Designing a minibinder against an IS402-like domain protein

The starting design is a helical minibinder of 75 residues that rests its second and third helices against the target, an insertion element IS402-like domain-containing protein from Actinomycetes. All structures and outcomes here are model predictions, and none has been measured.

Target sequence: MEVLARRLVPDEMWEVARALMPGRRPRRQGGGRAAADARTVMTAVVYVITSGCAWQNLPPAFGVTVPTAHRWFTRWTEANLWQNLCESTAHDPALAEWTRAIRDAAACRVYD

Starting binder: DFYEYYKKLEEAEERAKSKQEMIEEYQEIALSMIIDLTSEIAKAESPERKRRLKKMRRNVRAMIEKLIEKLAEMQ

Modelled complex:
Amino acid sequence: MEVLARRLVPDEMWEVARALMPGRRPRRQGGGRAAADARTVMTAVVYVITSGCAWQNLPPAFGVTVPTAHRWFTRWTEANLWQNLCESTAHDPALAEWTRAIRDAAACRVYD
Amino acid sequence: DFYEYYKKLEEAEERAKSKQEMIEEYQEIALSMIIDLTSEIAKAESPERKRRLKKMRRNVRAMIEKLIEKLAEMQ
């Protein structure tokens, strides 16, 4: 799982994405580590949209519920996160290629 | 080219030192293939090519999902 997760959301991509996320996560919200952190959720979302699988088929091994993954996908898409991620990774050609693929995949899944 | 990914899977099996290492290498190769397929689907102009690429991606996705299950069983 860790190897796949790092391929889906590389460390450099995560650092950029974290800075772009809408609002700060409230620290008082979490009851514990069982609540999905933002990187874990992004990993599950990126898998679903780039693999083309149905949201209902999100593998449980990602540790994220389907409603949580879909809700954050919607929220990030409405905040234009995918385009901003492309623009902020343009300096690294390999990373930019992947973030463009993610953006295009997200566009295909809107209102899905 | 996508045929090259199938050669890489065979080579990973031959050089892997453990079953876990083989499965992890398979996942990396299959994910790279998913990345390329997703890019090609976005560029495809023919509905027939798009459908064929989506079918291939579905098959690779099924392989990745099996590998995820196998690693979870090994934990």
């Amino acid at each position: 799982m860790e190897v796949l997760a790092r391929r889906l959301v590389p460390d450099e991509m995560w650092e950029v994405a974290r800075a772009l996320m809408p609002g700060r996560r409230p620290r008082r919200q979490g009851g514990g580590r069982a609540a999905a952190d933002a990187r874990t959720v992004m990993t599950a979302v990126v898998y679903v949209i780039t693999s083309g699988c149905a949201w209902q088929n999100l593998p449980p091994a990602f540790g994220v519920t389907v409603p949580t993954a879909h809700r954050w996908f919607t929220r990030w898409t409405e905040a234009n996160l995918w385009q901003n991620l492309c623009e902020s990774t343009a300096h690294d050609p390999a990373l930019a290629e992947w973030t463009r693929a993610i953006r295009d995949a997200a566009a295909c899944r809107v209102y899905d | 080219d996508f045929y090259e990914y199938y050669k890489k899977l065979e080579e990973a099996e031959e050089r892997a030192k453990s079953k876990q290492e083989m499965i992890e290498e398979y996942q990396e190769i299959a994910l790279s293939m998913i990345i390329d397929l997703t890019s090609e689907i976005a560029k495809a102009e023919s509905p027939e090519r798009k459908r064929r690429l989506k079918k291939m991606r579905r098959n690779v996705r099924a392989m990745i999902e099996k590998l995820i299950e196998k690693l979870a069983e090994m934990q």

On binder helix 2, L31, I34 and I35 lie against target L4, S51 and W98 respectively, S32 hydrogen-bonds to target R7, and T38 to the backbone of target T50. On helix 3, R57 and R61 hydrogen-bond to the backbones of target T50 and S51. Each mutant is compared with the parent, the best design so far, and replacements always refer to binder residues.

Problem. R57S shortens the helix 3 arginine that bonds to the backbone of target T50. Is this mutant predicted to bind better?

Solution. No, worse, and the model cannot place it reliably. Serine is probably too short to reach that backbone. The parent stays.

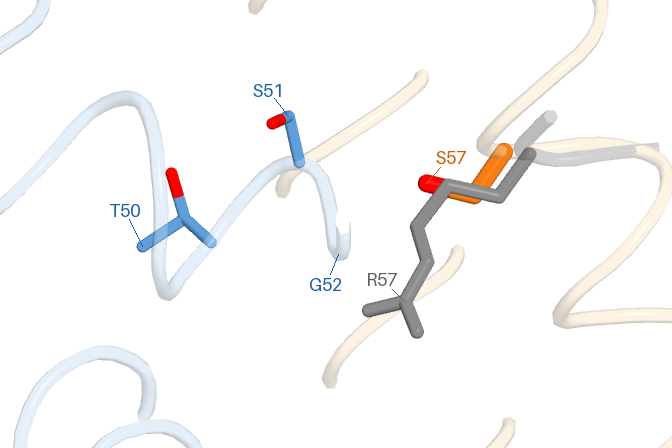
R57S on the parent's pose near target T50, S51 and G52, with the old side chain gray, the new one orange and target residues blue. Throughout, dashed lines are the polar contacts of just the one model drawn; the description keeps to bonds found in a majority of the models.

Problem. I35V trims the side chain resting on target W98, while R61M replaces an arginine that bonds to target S51 and lies against G52 and C53. What do they do to the computed strength of the complex?

Solution. They weaken it greatly, leaving no dependable pose. Either reduced nonpolar contact or the missing hydrogen bond could be responsible.

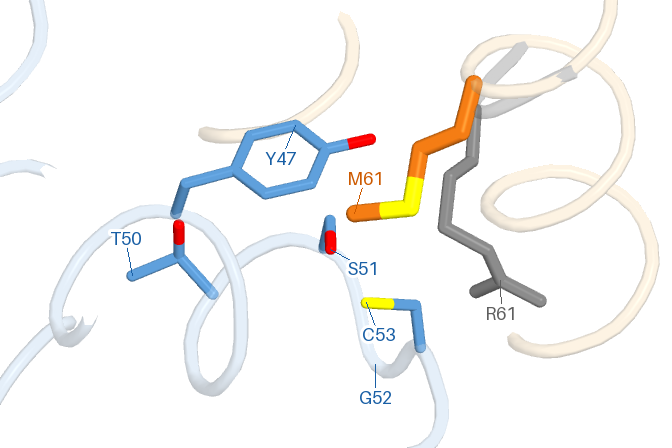
R61M on the parent's pose, with target Y47 and T50 to C53.

Problem. I64, on helix 3, only grazes target Y47. True or false: I64F would outperform the parent in predicted binding.

Solution. False, it would underperform, and its placement is uncertain. A rigid ring may not fit where isoleucine does.

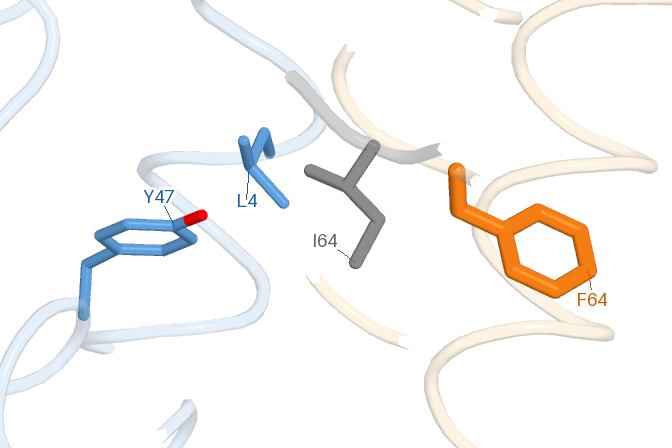
I64F on the parent's pose, with target L4 and Y47.

Problem. I35T puts a polar group at the contact with target W98, and E65I replaces a helix 3 glutamate that brushes target C53 and N57. Could the pair cost the binder some of its modelled grip?

Solution. Yes, the grip loosens sharply and no clear pose emerges. Threonine offers a tryptophan ring less nonpolar surface, but E65I may share the blame.

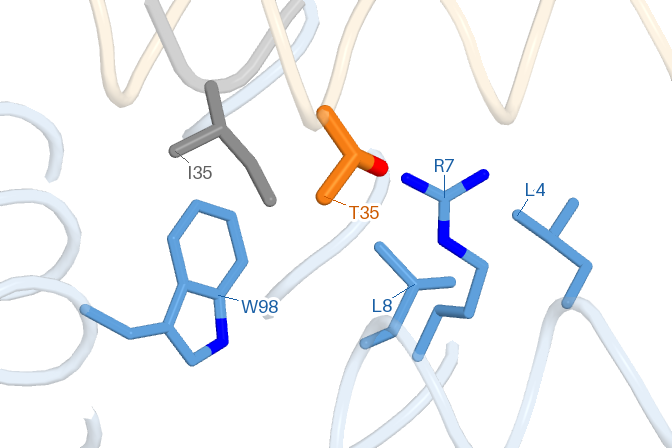
I35T with target L4, R7, L8 and W98.

Problem. L31F enlarges the residue against target L4, and E65L puts leucine beside target C53 and N57. Is this mutant a predicted improvement?

Solution. No, it is on par, so the parent stays. F31 reaches target L4, L8, Y47 and S51, and L65 meets C53. The binder shifts, gaining hydrogen bonds from Q27 to target Y47 and from R61 to the T50 backbone, but losing the original backbone bonds of T38, R57 and R61. Gains and losses appear to cancel.

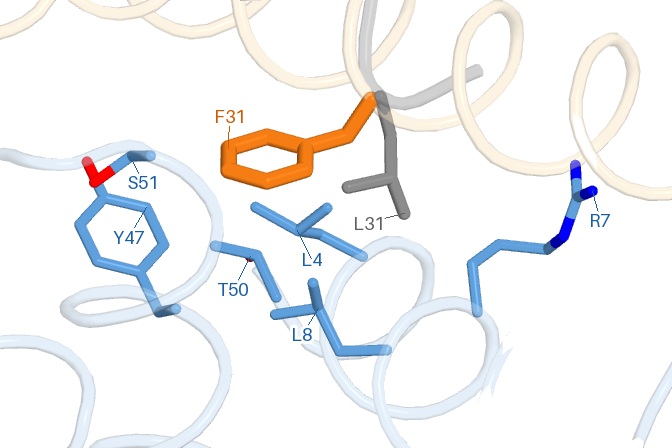
L31F with target L4, R7, L8, Y47, T50 and S51.

Problem. R61I removes the group that bonds to target S51, and E65D shortens the acid near target C53 and N57. Is the binder expected to hold the target better?

Solution. No, worse, with no trustworthy pose. Isoleucine cannot replace the hydrogen bond, and both new residues favor helices less than the old ones, so the cause is ambiguous.

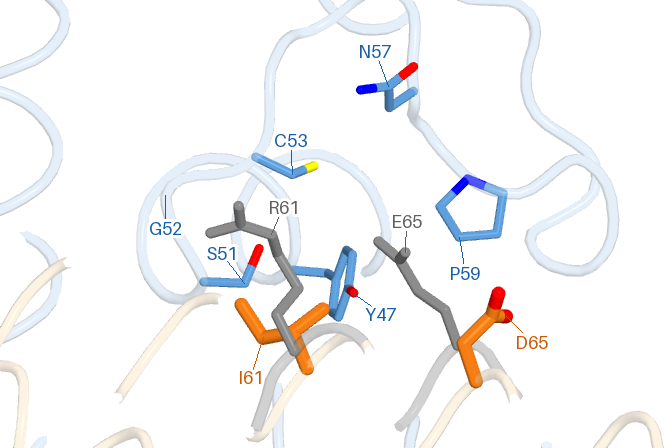
R61I and E65D on the parent's pose, with target Y47, S51 to C53, N57 and P59.

Problem. R61L alone replaces the arginine lying along target S51, G52 and C53. What does it do to the predicted strength of the complex?

Solution. It weakens it, and the binder's position becomes uncertain. Leucine suits a helix well, which suggests that the missing piece is reach or a hydrogen-bonding tip.

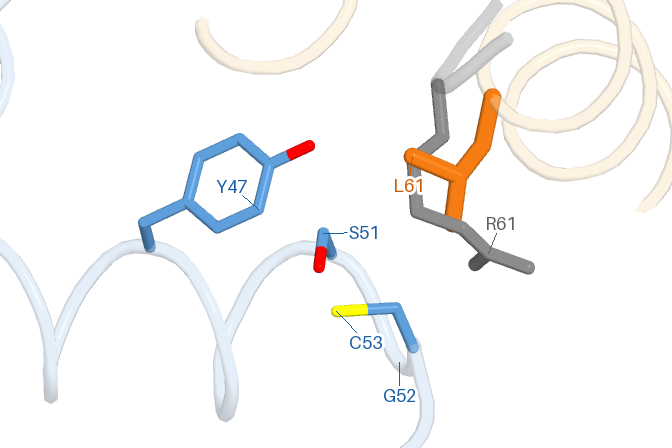
R61L with target Y47, S51, G52 and C53.

Problem. R57N swaps the arginine bonded to the target T50 backbone for a small amide. True or false: this mutant would beat the parent in computed binding.

Solution. False, it would fall far behind, without a settled pose. Asparagine and serine can both donate hydrogen bonds, so this position seems to need arginine's length or charge.

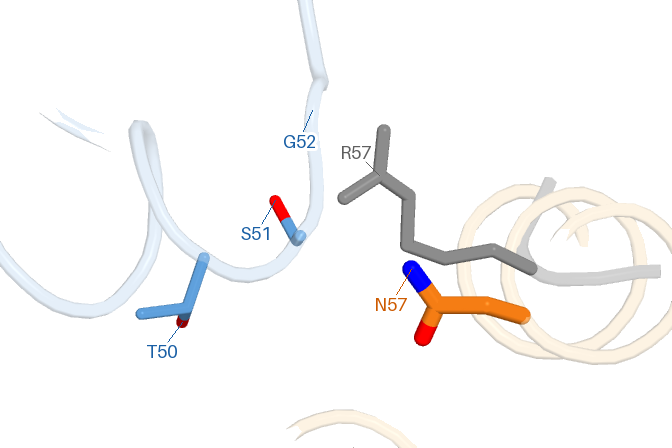
R57N with target T50, S51 and G52.

Problem. L71, near the end of helix 3, has no lasting contact with the target. Could L71Y loosen the predicted grip?

Solution. Yes, the grip loosens, and the model is unsure where the binder sits. The contacts do not explain this, though a bulky ring might crowd its surroundings.

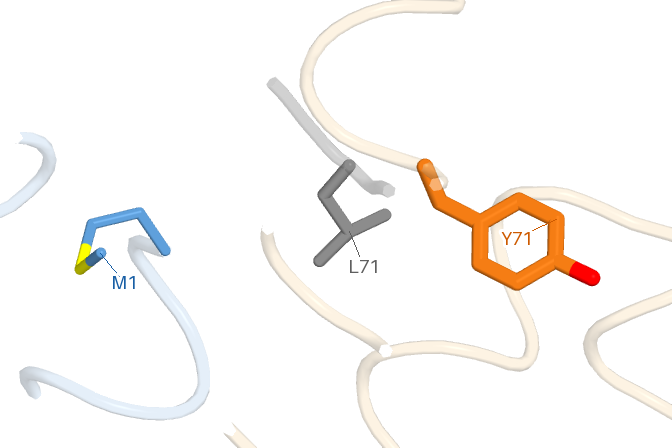
L71Y on the parent's pose, with target M1.

Problem. E28R reverses the charge of a helix 2 residue that makes no consistent target contact. Is the mutant an improvement in modelled binding?

Solution. No, it is a long step backward, with no reliable pose. Target R7 is nearby, so repulsion between positive charges is a plausible cause.

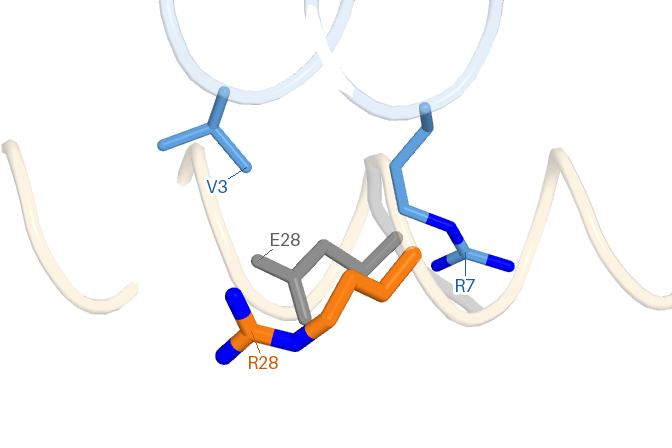
E28R on the parent's pose, with target V3 and R7.

Problem. S32R replaces the serine bonded to target R7, and L71F puts a ring at a position without a regular target partner. Does the model have this mutant binding better?

Solution. No, much worse, and it cannot be placed with confidence. Arginine facing arginine is likely unfavorable, but a ring at 71 has already hurt, so both may contribute.

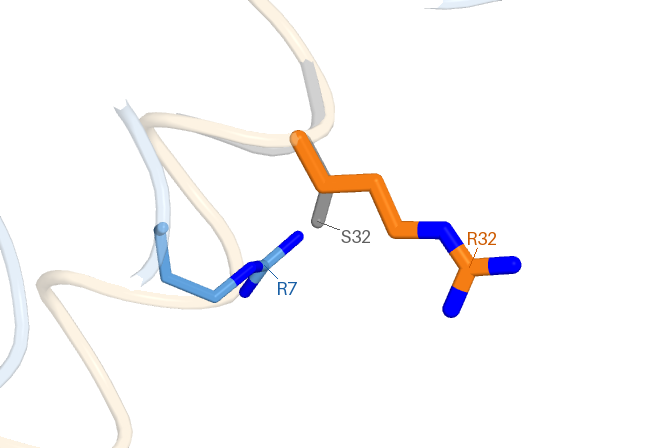
S32R on the parent's pose, with target R7.

Problem. L71S makes that same unpartnered leucine small and polar. What does it do to the computed strength of the complex?

Solution. Nothing notable, and the parent stays. S71 also stays clear of the target. The position apparently tolerates losing bulk better than gaining it.

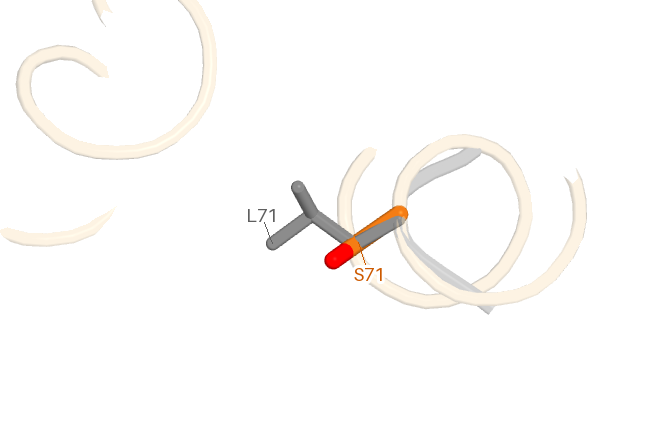
L71S with the old binder laid onto the new pose and no target residue close enough to draw.

Problem. E65H replaces the glutamate that skims target C53 and N57. True or false: the mutant would outperform the parent in predicted binding.

Solution. True, it would, and it becomes the parent. H65 hydrogen-bonds to target Y47 and lies against Y47 and P59. Binder Q27 also gains contact with target L4, and I64 with Y47. Histidine offers both a flat face and polar nitrogens, a combination that the other residues tried here lack and that likely suits a tyrosine beside a proline.

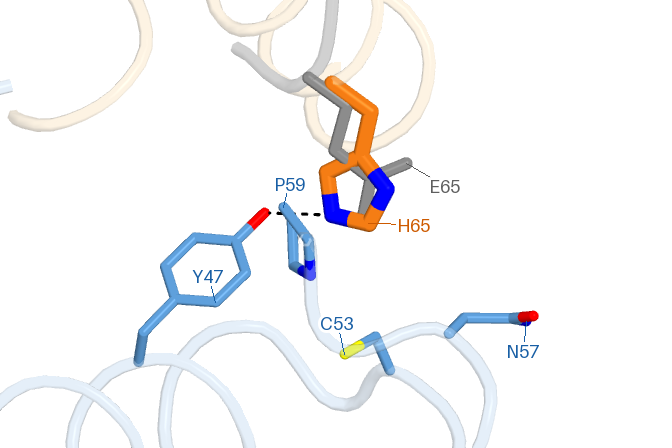
E65H with target Y47, C53, N57 and P59.

Problem. In this parent, Q27 and E28 on helix 2 touch target L4 and V3 respectively. Could Q27L with E28V cost some of the modelled grip?

Solution. No, the grip stays about as before, and neither replacement is kept. L27 and V28 retain the same partners, so the added nonpolar character seems to buy nothing. Nor does an acid at 28 appear essential in this pairing.

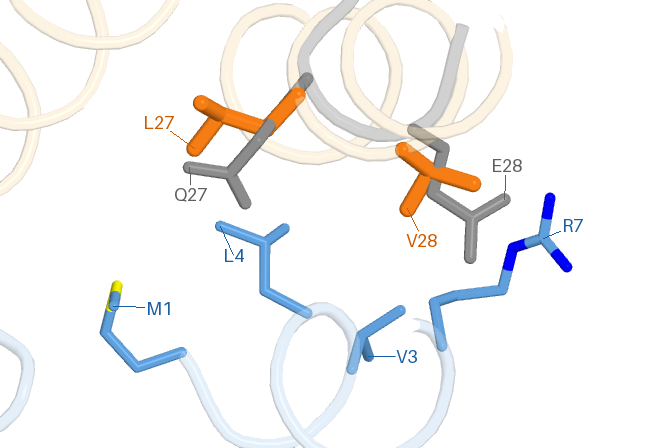
Q27L and E28V with target M1, V3, L4 and R7.

Problem. R61 now bonds to the target S51 backbone and lies against S51 and C53. Is R61Y a predicted improvement?

Solution. Yes, an improvement, and it joins H65 in the parent. Y61 nestles against target L8, Y47, T50 and S51 and hydrogen-bonds to T50. The binder shifts, so that Q27 bonds to the target L4 backbone and E28 moves from target V3 to R7, while L31 leaves target L4 and L8. Tyrosine probably succeeds by pairing a broad ring with the polar tip that methionine, isoleucine and leucine lack, although those were tried without H65.

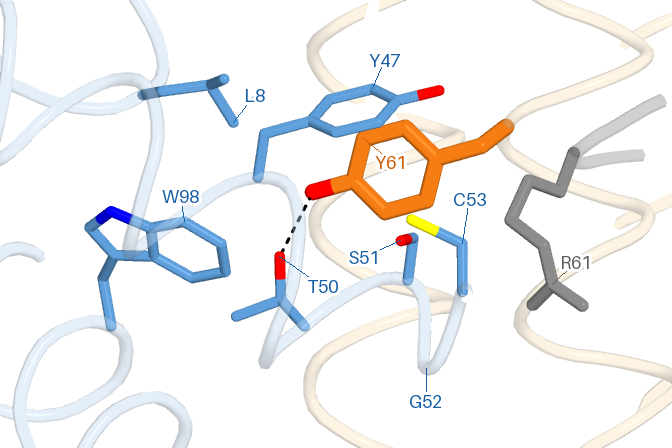
R61Y with target L8, Y47, T50 to C53 and W98.

Problem. I35R replaces an isoleucine now touching target E97, W98 and A101, and E69R reverses a helix 3 charge with no stable target contact. Is binding predicted to be better?

Solution. No, far worse, and no convincing pose remains. The pair adds considerable positive charge against an arginine-rich target, but neither replacement can be singled out.

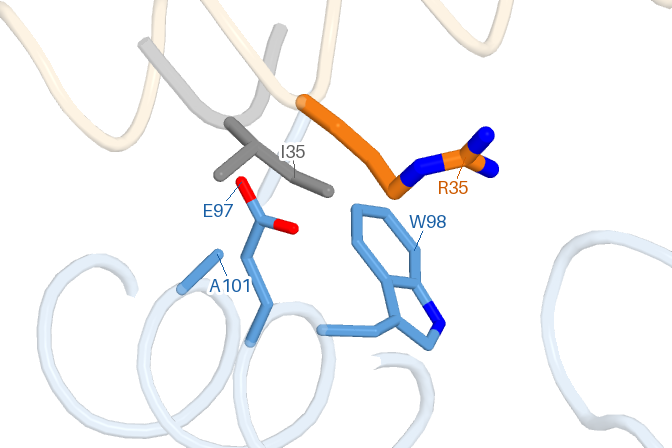
I35R with target E97, W98 and A101.

Problem. I41, on helix 2, makes faint contact with target C108. What does I41F do to the modelled strength of the complex?

Solution. It weakens it greatly, even though F41 makes fuller contact with C108. Binder I34 gains contact with target W98, but Q27 trades target L4 for V3 and R7, and E28 loses R7. The ring may disturb the seating of helix 2, though these exchanges hardly explain so large a drop.

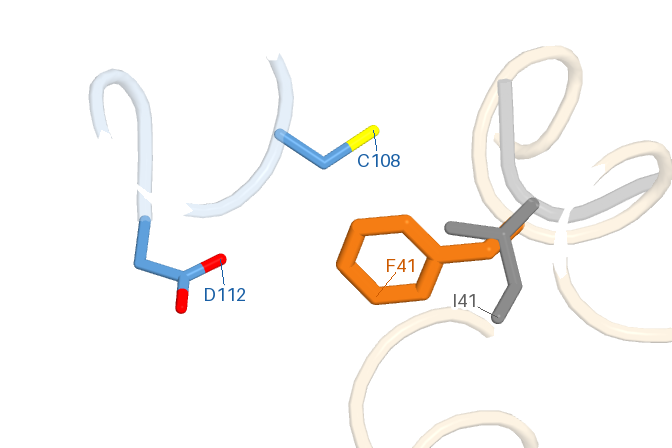
I41F with target C108 and D112.

Problem. E24L replaces a helix 2 glutamate with no steady partner, and I35R replaces the isoleucine against target E97, W98 and A101. True or false: this mutant would outperform the parent in computed binding.

Solution. True, it would, and both replacements carry forward. R35 lies along target W98 and hydrogen-bonds to the A94 backbone, while L24 just reaches V3. The pose shifts, bringing L31 onto target V3 and L4 and E28 onto V3, as Q27 lets go of both. Arginine's long stem can cover a ring while its tip bonds beyond it. Since I35R fared badly alongside E69R, its companion evidently matters, and neither replacement earns the credit alone.

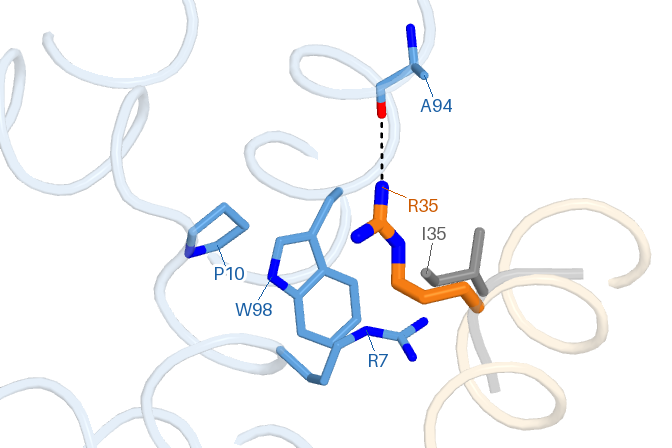
I35R with the old binder laid onto the new pose, showing target R7, P10, A94 and W98.

Problem. I34, on helix 2, now rests on target W98. Could its isomer, in I34L, cost the binder some predicted grip?

Solution. Yes, a great deal, and the parent stays. L34 makes no lasting target contact, R35 loses its bond to target A94, and E28 leaves target V3. Isoleucine branches nearer the backbone than leucine, and that shape appears to matter here.

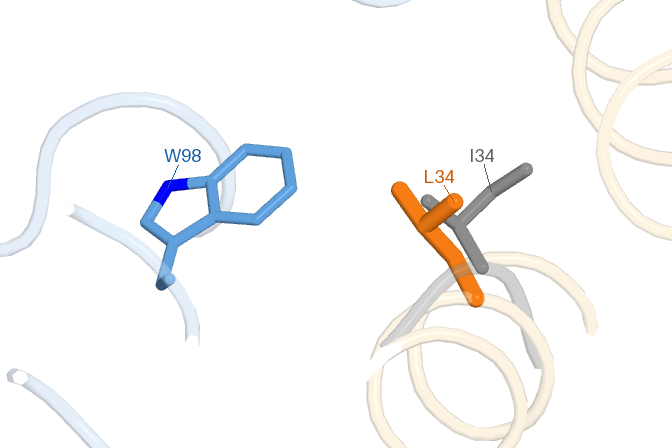
I34L with target W98.

The best design overall carries E24L, I35R, R61Y and E65H. It is predicted to bind far better than the starting design, and its interface is modelled with confidence.

Final binder: DFYEYYKKLEEAEERAKSKQEMILEYQEIALSMIRDLTSEIAKAESPERKRRLKKMRRNVYAMIHKLIEKLAEMQ

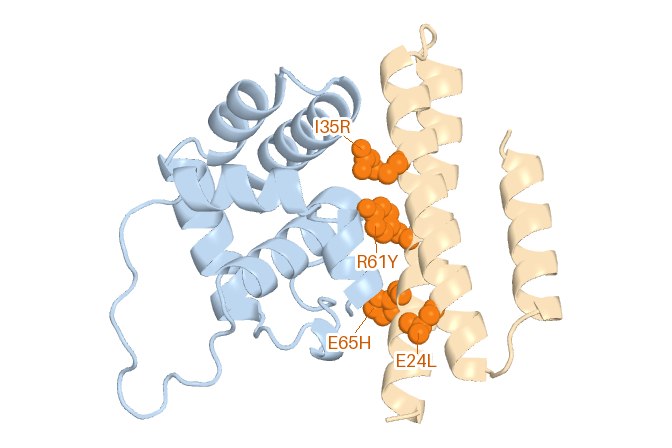
The final complex, with the target pale blue, the binder pale orange and the side chains that differ from the start as orange spheres.

Against this target, the predictions favor a helix 2 that covers both the N-terminal helix and W98. Binder L31 supplies nonpolar contact with target V3, L4, R7 and L8, while E28 forms salt bridges with target R6 and R7 and S32 hydrogen-bonds to R7. Binder I34, R35 and T38 gather around target W98, with R35 bonding to the target A94 backbone and S39 to E97. Position 34 prefers isoleucine to leucine, and arginine at 35 is supported only together with L24.

On helix 3, the predictions favor rings with polar groups: tyrosine at 61 against target Y47, T50 and S51, and histidine at 65 against target P59. Nonpolar I68 covers target M1, L4, Y47, P59 and F62. R57 is worth keeping, since shortening it hurt in the starting design, though it is not among the final contacts.

The predictions disfavor positive charge facing target R7, purely aliphatic residues at binder position 61, and the bulky rings tried at binder positions 41, 64 and 71. Added contact helps only some of the time, so each replacement is best judged by what happens across the whole interface.